An arginine on the target, met by a glutamate and by aromatic rings of the starting binder, was the landmark of this site. Beside it lay an acidic cluster and a hydrophobic stretch of valine, leucine and methionine. The target was a hemerythrin-like domain-containing protein from Burkholderia, possibly a single domain of it, and the binder was a 67-residue helical miniprotein.

Target sequence: MAETIFDALRESHEIQRSLMRRLLRSQPGEARSALFEQLRIELGAHEAAEERFLYVPMLMDDRGLHPSRDALADHHRLDEIVDELRGRDSGSRGWLATLRKLSAELHDHLKEEEKIFFQISGKILRASDKTALAKHYRNDYLRMHATLAEA

Starting binder: MEELVRELREKVKKLVKRLKRRGMPREIRERAFLLGRAIAKFYGPSPEIIEEVDEIVEEIIEEELRR

Predicted starting complex, target first:
């Protein structure tokens, strides 16, 4: 078996989707705050490892430049919305509306990556690179996950 | 962090040299800064780290363009 970085990234995408659905259905209170914290950690760890081990190689390739630039801009927008939500109580006025904005932006980003960016990068990367990058991604994702959980 | 600086110098220098060789100097700054920031995110997203990374990337660009 040879897990590719795309397999690992898709696993995180499904975790993000699940956490977002649960968060949108949650009631104000400690459970909502805990779900948001889980989403923040998952997204942050995913983004850091993804940028380092997929976007960096793609930025080094002319065919990968344009989609990488767009994907990085998406990550920046997602990070800004997450930071806004983190700075406010999850029961406060307008918090849920901002969460819905995050959800829409996240859904569009994940869908575009899966349909477009992974296809382009899959043509650029060699098979051995895909499996080697999966290992690197997983190690740094786990490290960053633990780091963010302690913050 | 010394690991961050080492990685920046390795990858950013490689990118700048390649773009120079290909005659694509207009893209050097944008791609180099994007690359540096993507590398740095793992080491810490604080504004202080990002400013330091941008300064290091600028230095690498200047050094490579002088050659």
């Amino acid at each position: 078996m040879a897990e590719t970085i795309f397999d690992a990234l898709r696993e995180s995408h499904e975790i993000q989707r699940s956490l977002m659905r649960r968060l949108l259905r949650s009631q104000p209170g400690e459970a909502r705050s805990a779900l948001f914290e889980q989403l923040r950690i998952e997204l942050g760890a995913h983004e850091a490892a993804e940028e380092r081990f997929l976007y960096v190689p793609m930025l080094m390739d002319d065919r990968g430049l344009h989609p990488s630039r767009d994907a990085l801009a998406d990550h920046h927008r997602l990070d800004e919305i997450v930071d806004e939500l983190r700075g406010r109580d999850s029961g406060s006025r307008g918090w849920l509306a901002t969460l819905r904005k995050l959800s829409a932006e996240l859904h569009d980003h994940l869908k575009e990556e899966e349909k477009i960016f992974f296809q382009i990068s899959g043509k650029i990367l060699r098979a051995s690179d895909k499996t080697a990058l999966a290992k690197h991604y997983r190690n740094d994702y786990l490290r960053m996950h633990a780091t963010l959980a302690e913050a | 962090m010394e690991e961050l600086v080492r990685e920046l110098r390795e990858k950013v220098k490689k990118l700048v040299k390649r773009l120079k060789r290909r005659g694509m100097p207009r893209e050097i700054r944008e791609r180099a800064f994007l690359l540096g920031r993507a590398i740095a995110k793992f080491y810490g997203p604080s504004p202080e780290i990002i400013e330091e990374v941008d300064e290091i990337v600028e230095e690498i660009i200047e050094e490579e363009l002088r050659r």

All structures and outcomes here were computed, not measured, with each effect coming from a comparison of predicted interfaces. Each mutant was built from, and judged against, the best design so far, the incumbent. Swaps always refer to the binder.

The first mutant combined L15→Q and A38→K. L15, on helix 1, had rested on target M60, while A38, on helix 2, only grazed target E51, R52, V56, L59 and L72. For predicted binding, the pair was very harmful, and no reliable pose emerged. A polar amide may suit the methionine poorly, or lysine may not fit the alanine's space.

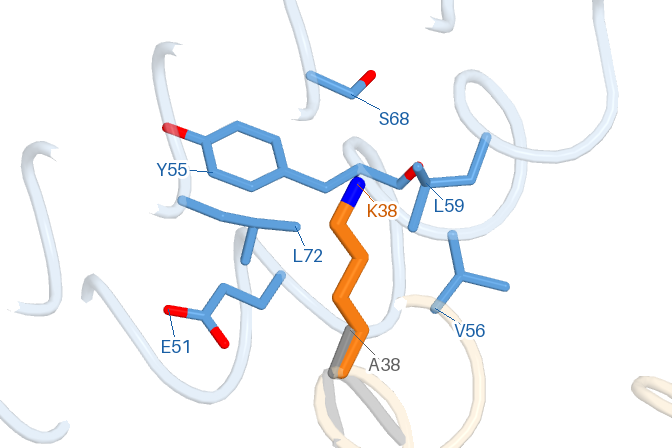
A38→K laid onto the earlier design's pose near target E51, V56, L59 and L72, with the old side chain gray, the new one orange and target residues blue. Each close-up shows one of several predicted models, with close polar atoms joined by dashes; a bond that most other predictions lack is treated as absent in the text.

Next came R22→H and E27→L. R22 had formed a salt bridge with target D62, and E27 had brushed target L65. Per the model, binding moved downward. H22 scarcely reached D62 and L27 gained no real hold on L65, so a charge pair was probably given up for nothing.

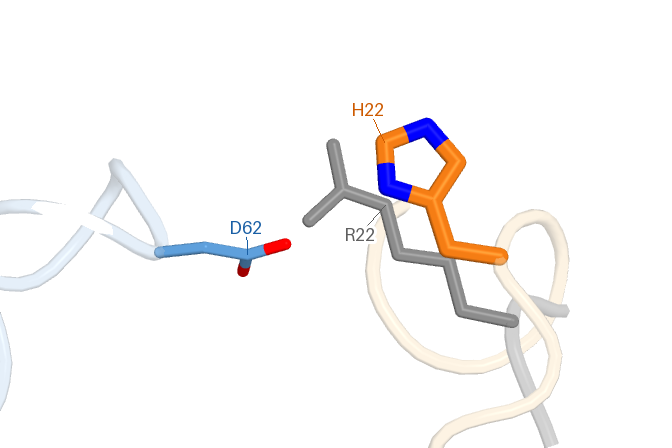
R22→H beside target D62.

K14→W replaced a lysine lying against target M60, and A38→K again replaced the lightly touching alanine. The binder ended up with far weaker predicted binding and no trustworthy pose. As the swap shared with the first mutant, K38 was the natural suspect, though it was never tested alone.

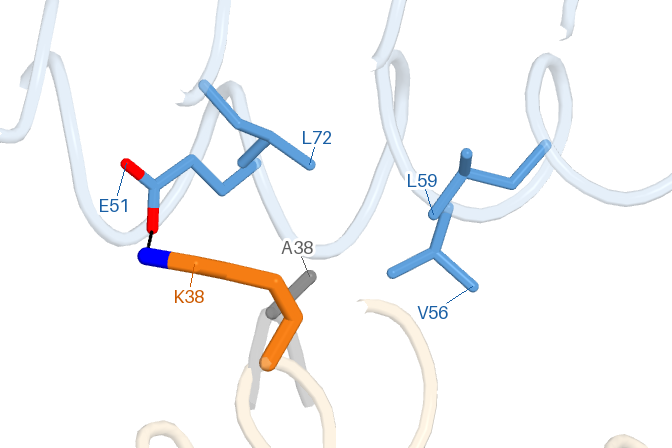
A38→K among target E51, V56, L59 and L72.

F42→K was paired with D54→E. F42 had packed against target R52, D140, R143 and M144, while D54, on helix 3, had no lasting target contact. When these were introduced, modelled binding weakened. K42 kept only R52, where it set one positive charge beside another, a likely poor trade for the broad face of a ring.

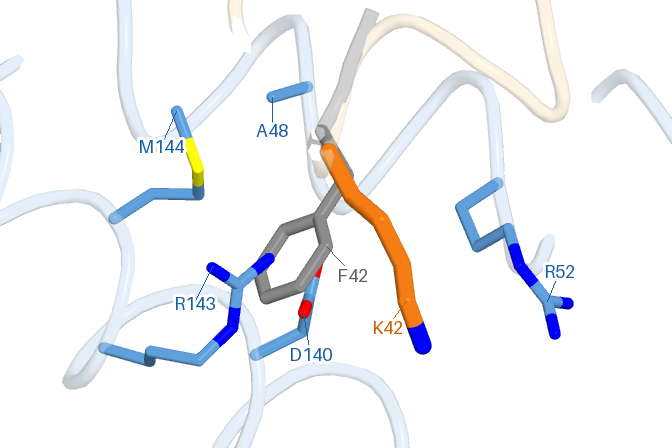
F42→K with target A48, R52, D140, R143 and M144.

D54→K then reversed the charge of that same outlying aspartate. Predicted affinity went up, and this mutant became the incumbent. K54 made no steady contact with the target either, so the contacts did not explain the gain.

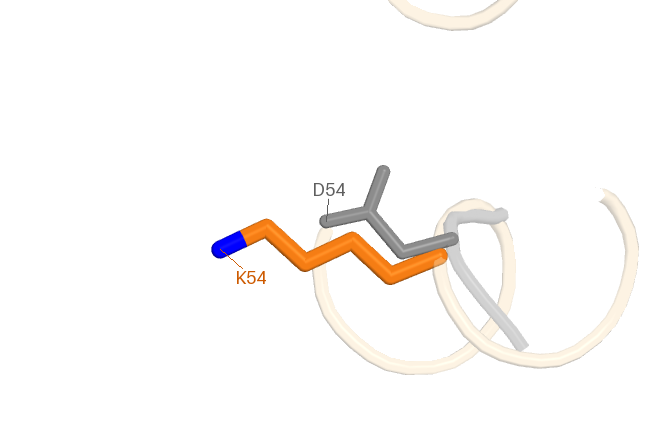
D54→K, with no target residue close enough to draw.

K11→Y and R18→M both fell on helix 1. K11 had leaned on target V56, and R18 had hydrogen-bonded to the backbone of target M60 and paired with D62. With both in place, the binder appeared to match the incumbent in predicted binding, and neither was kept. Y11 covered V56 and M60, but M18 hardly touched M60 and binder K14 came off it. Gains and losses may have cancelled, or all been small.

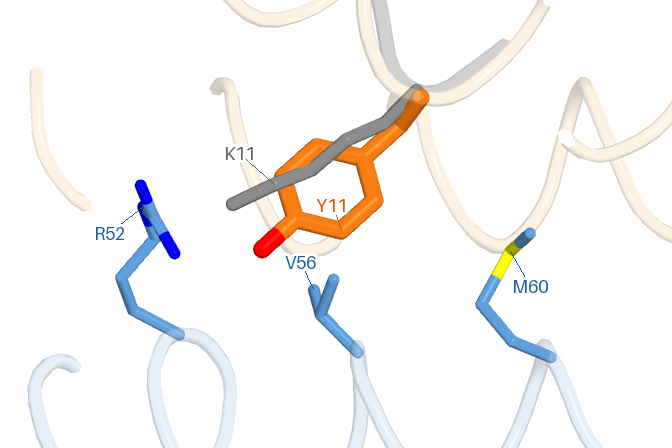
K11→Y near target R52, V56 and M60.

R22→Q removed the arginine paired with target D62, and L34→Y replaced a leucine nestled against target L59, R69 and L72. For modelled binding, the combination was severely harmful, leaving no dependable pose. The lost charge, the bulkier ring or both could have been responsible.

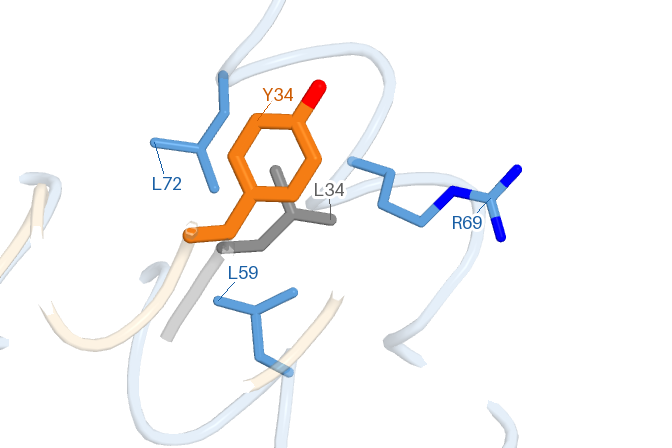
L34→Y with target L59, R69 and L72.

L35→A and F42→H came next. L35 had covered target V56, L59 and M60, and F42 had lain against target D140, R143 and M144. Per the model, binding moved sharply downward. A35 reached only V56, while H42 hydrogen-bonded to R52, D140 and R143 but left M144. The new polar bonds apparently could not repay the hydrophobic packing lost across the two positions.

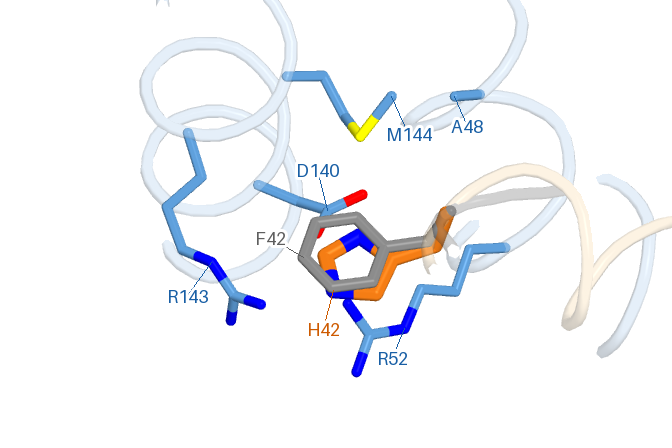
F42→H with target A48, R52, D140, R143 and M144.

K41→N altered a lysine that had bridged the target's acidic E47, E51 and D79 and packed on A48. The binder ended up binding far worse in the prediction. N41 just grazed E51, and binder L34 and F42 slipped off target L72 and M144, respectively. Asparagine is short and neutral, and the cluster probably needed both reach and positive charge.

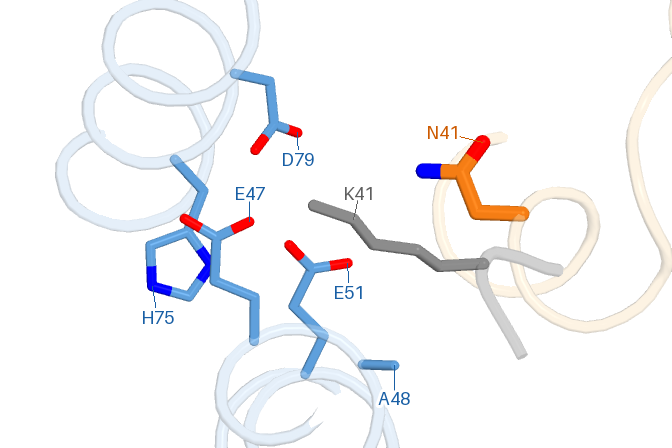
K41→N facing target E47, A48, E51, H75 and D79.

R22→L and A38→G replaced the partner of target D62 and an alanine that now sat against target E51. Once they were introduced, predicted binding weakened greatly and the pose became uncertain. Leucine cannot form a salt bridge, and glycine both removes a packing methyl and tends to loosen a helix, so either might have contributed.

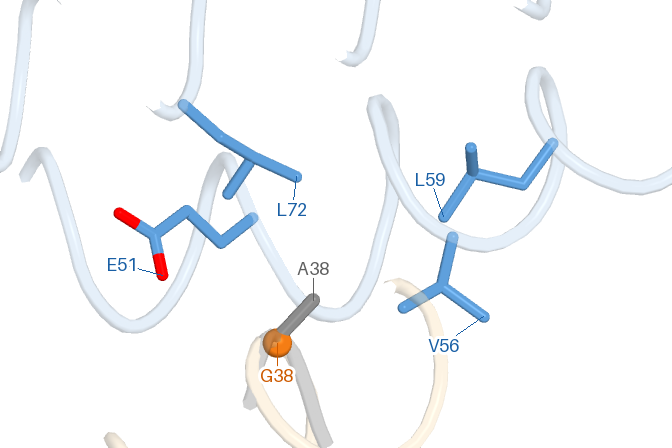
A38→G near target E51, V56, L59 and L72.

R18→M was then tried alone, removing the arginine's links to the target's M60 backbone and D62. Predicted affinity stayed about the same, and the incumbent stood. M18 made only glancing contact with M60, binder K11 left target V56, and binder R31 picked up the backbone of target D61. The polar links of R18 seemed dispensable, which also suggested that K11→Y had been roughly neutral.

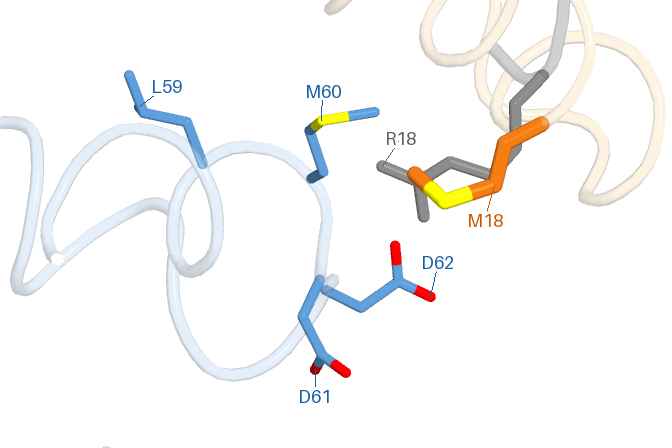
R18→M beside target L59, M60, D61 and D62.

R31→I and K41→R were both on helix 2. R31 had bonded to the target's L59 backbone, paired with D62 and packed on L65, while K41 had held the acidic cluster. With these in place, the binder was predicted to outbind the incumbent by a wide margin, and it took over. I31 packed on target L59 and R69, and binder L19 and M24 settled onto target L65, although L34 and L35 gave up some packing. R41 kept the salt bridges to E47, E51 and D79 and lay along E47. A more hydrophobic seam and a guanidinium able to span several carboxylates were both plausible causes, and neither swap was isolated.

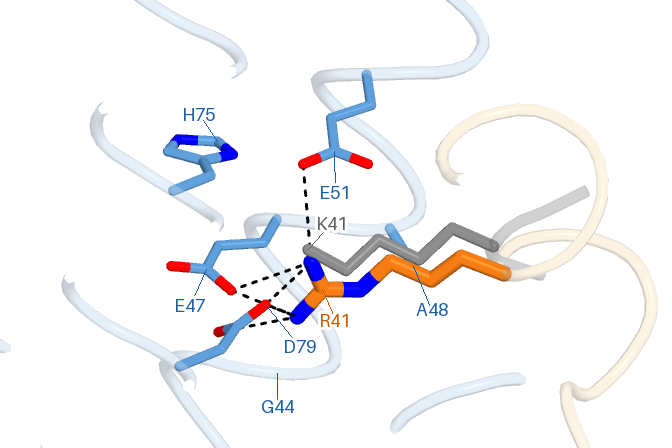
K41→R with target G44, E47, A48, E51, H75 and D79.

L19→S changed the helix 1 leucine that had just come to rest on target L65. For predicted binding, it was very harmful. S19 had no steady target contact, and small packing gains elsewhere did not compensate. The leucine probably helped to seal that hydrophobic seam, and may also have supported the binder's own fold.

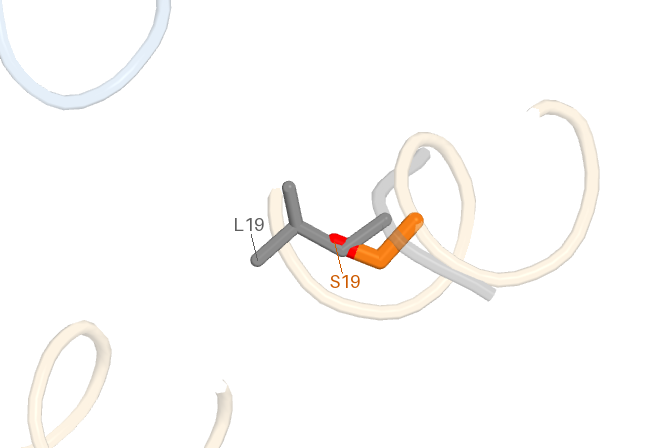
L19→S, with the old binder laid onto the new pose and no target residue close enough to draw.

R41→E reversed the charge that had engaged target E47, E51 and D79. Per the model, binding moved steeply downward, with no credible pose. A carboxylate would presumably be repelled there. Together with the asparagine result, this argued for a long cation at position 41.

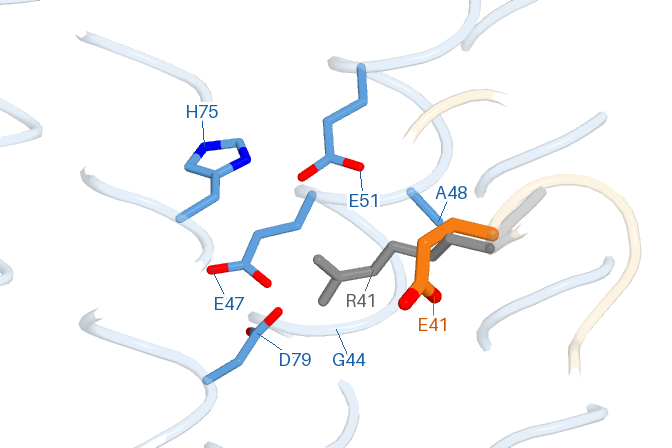
R41→E facing target G44, E47, A48, E51, H75 and D79.

R18→M returned, this time with V53→A. In this incumbent, R18 had bonded to the backbone of target L59 and M60, packed on M60 and paired with D62, while V53, on helix 3, made no steady target contact. The binder ended up with better predicted binding and became the incumbent. M18 now packed on both M60 and L65, and binder R22 added contacts with the D62 backbone and L65, while A53 stayed clear of the target. Methionine had been neutral earlier, so the gain could have come from its reshaped surroundings, from V53→A, or from both.

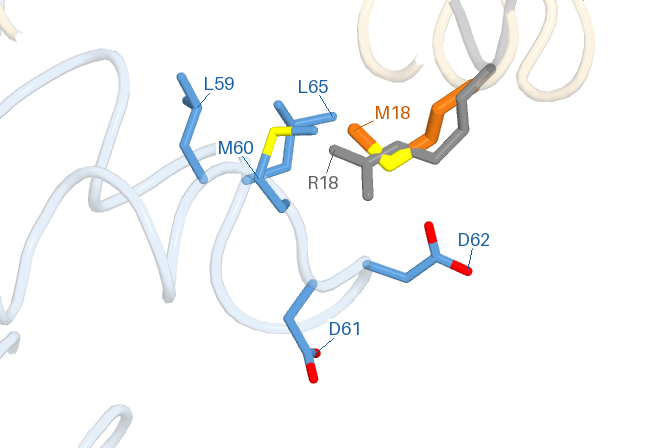
R18→M with target L59, M60, D61, D62 and L65.

L15→V was combined with R37→Q. L15 had spanned target L59 and M60, and R37 had hydrogen-bonded to target H76 and formed a salt bridge with D79, packing on both. When the pair was introduced, modelled binding weakened markedly. V15 kept only M60, and Q37 barely reached H76 and D79. Both side chains had become shorter and one had lost its charge, so either could have been costly.

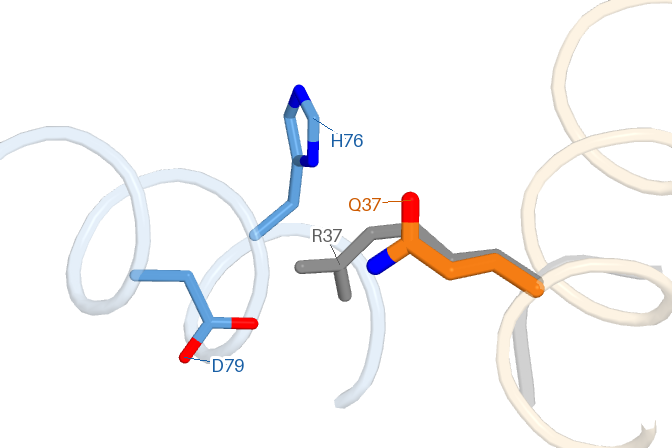
R37→Q near target H76 and D79.

K11→E replaced the lysine resting on target V56. Predicted affinity went down. E11 left V56 and only skimmed target M60, from which binder K14 also withdrew. Tyrosine had been tolerated here, and both packing contacts had been lost before at no apparent cost, so the added negative charge was the likelier problem.

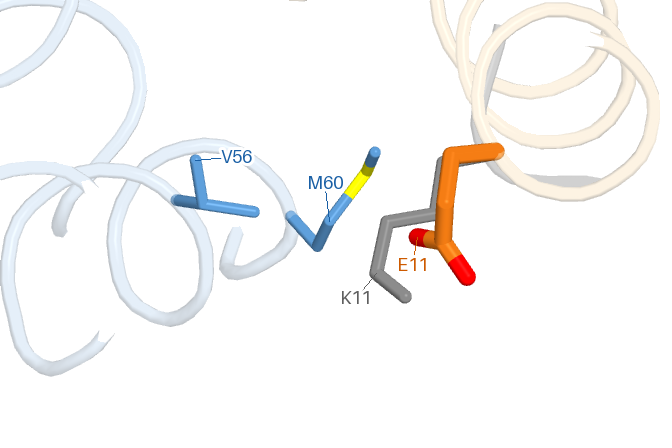
K11→E near target V56 and M60.

The best design overall was the incumbent established by R18→M and V53→A, which also carried R31→I, K41→R and D54→K. It was predicted to bind far better than the start, with a confidently modelled interface.

Final binder: MEELVRELREKVKKLVKMLKRRGMPREIREIAFLLGRAIARFYGPSPEIIEEAKEIVEEIIEEELRR

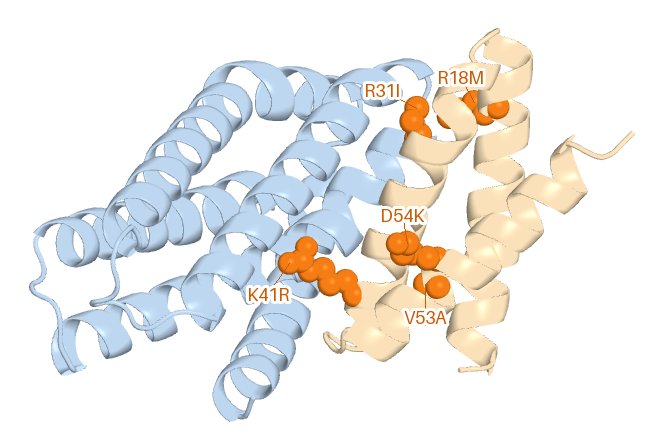
The final complex, with the target pale blue, the binder pale orange and the side chains that differ from the start as orange spheres.

For this target, the predictions favored a hydrophobic seam bordered by well-placed charges. The clearest needs were a long cation at binder position 41, facing target E47, E51 and D79, and a hydrophobic side chain such as L19 against target L65. The rest of the seam came from binder L15, M18, I31, L34 and L35, over target V56, L59, M60, L65 and L72. Mutants with several swaps suggested, less firmly, keeping alanine at 38, phenylalanine at 42 against target R52 and D140, and arginines at 22 and 37 for target D62 and D79. The predictions disfavored acids at 11 and 41, a short neutral residue at 41, and smaller or more polar side chains in the seam. Lysine at 54 was favored too, for reasons the interface did not reveal.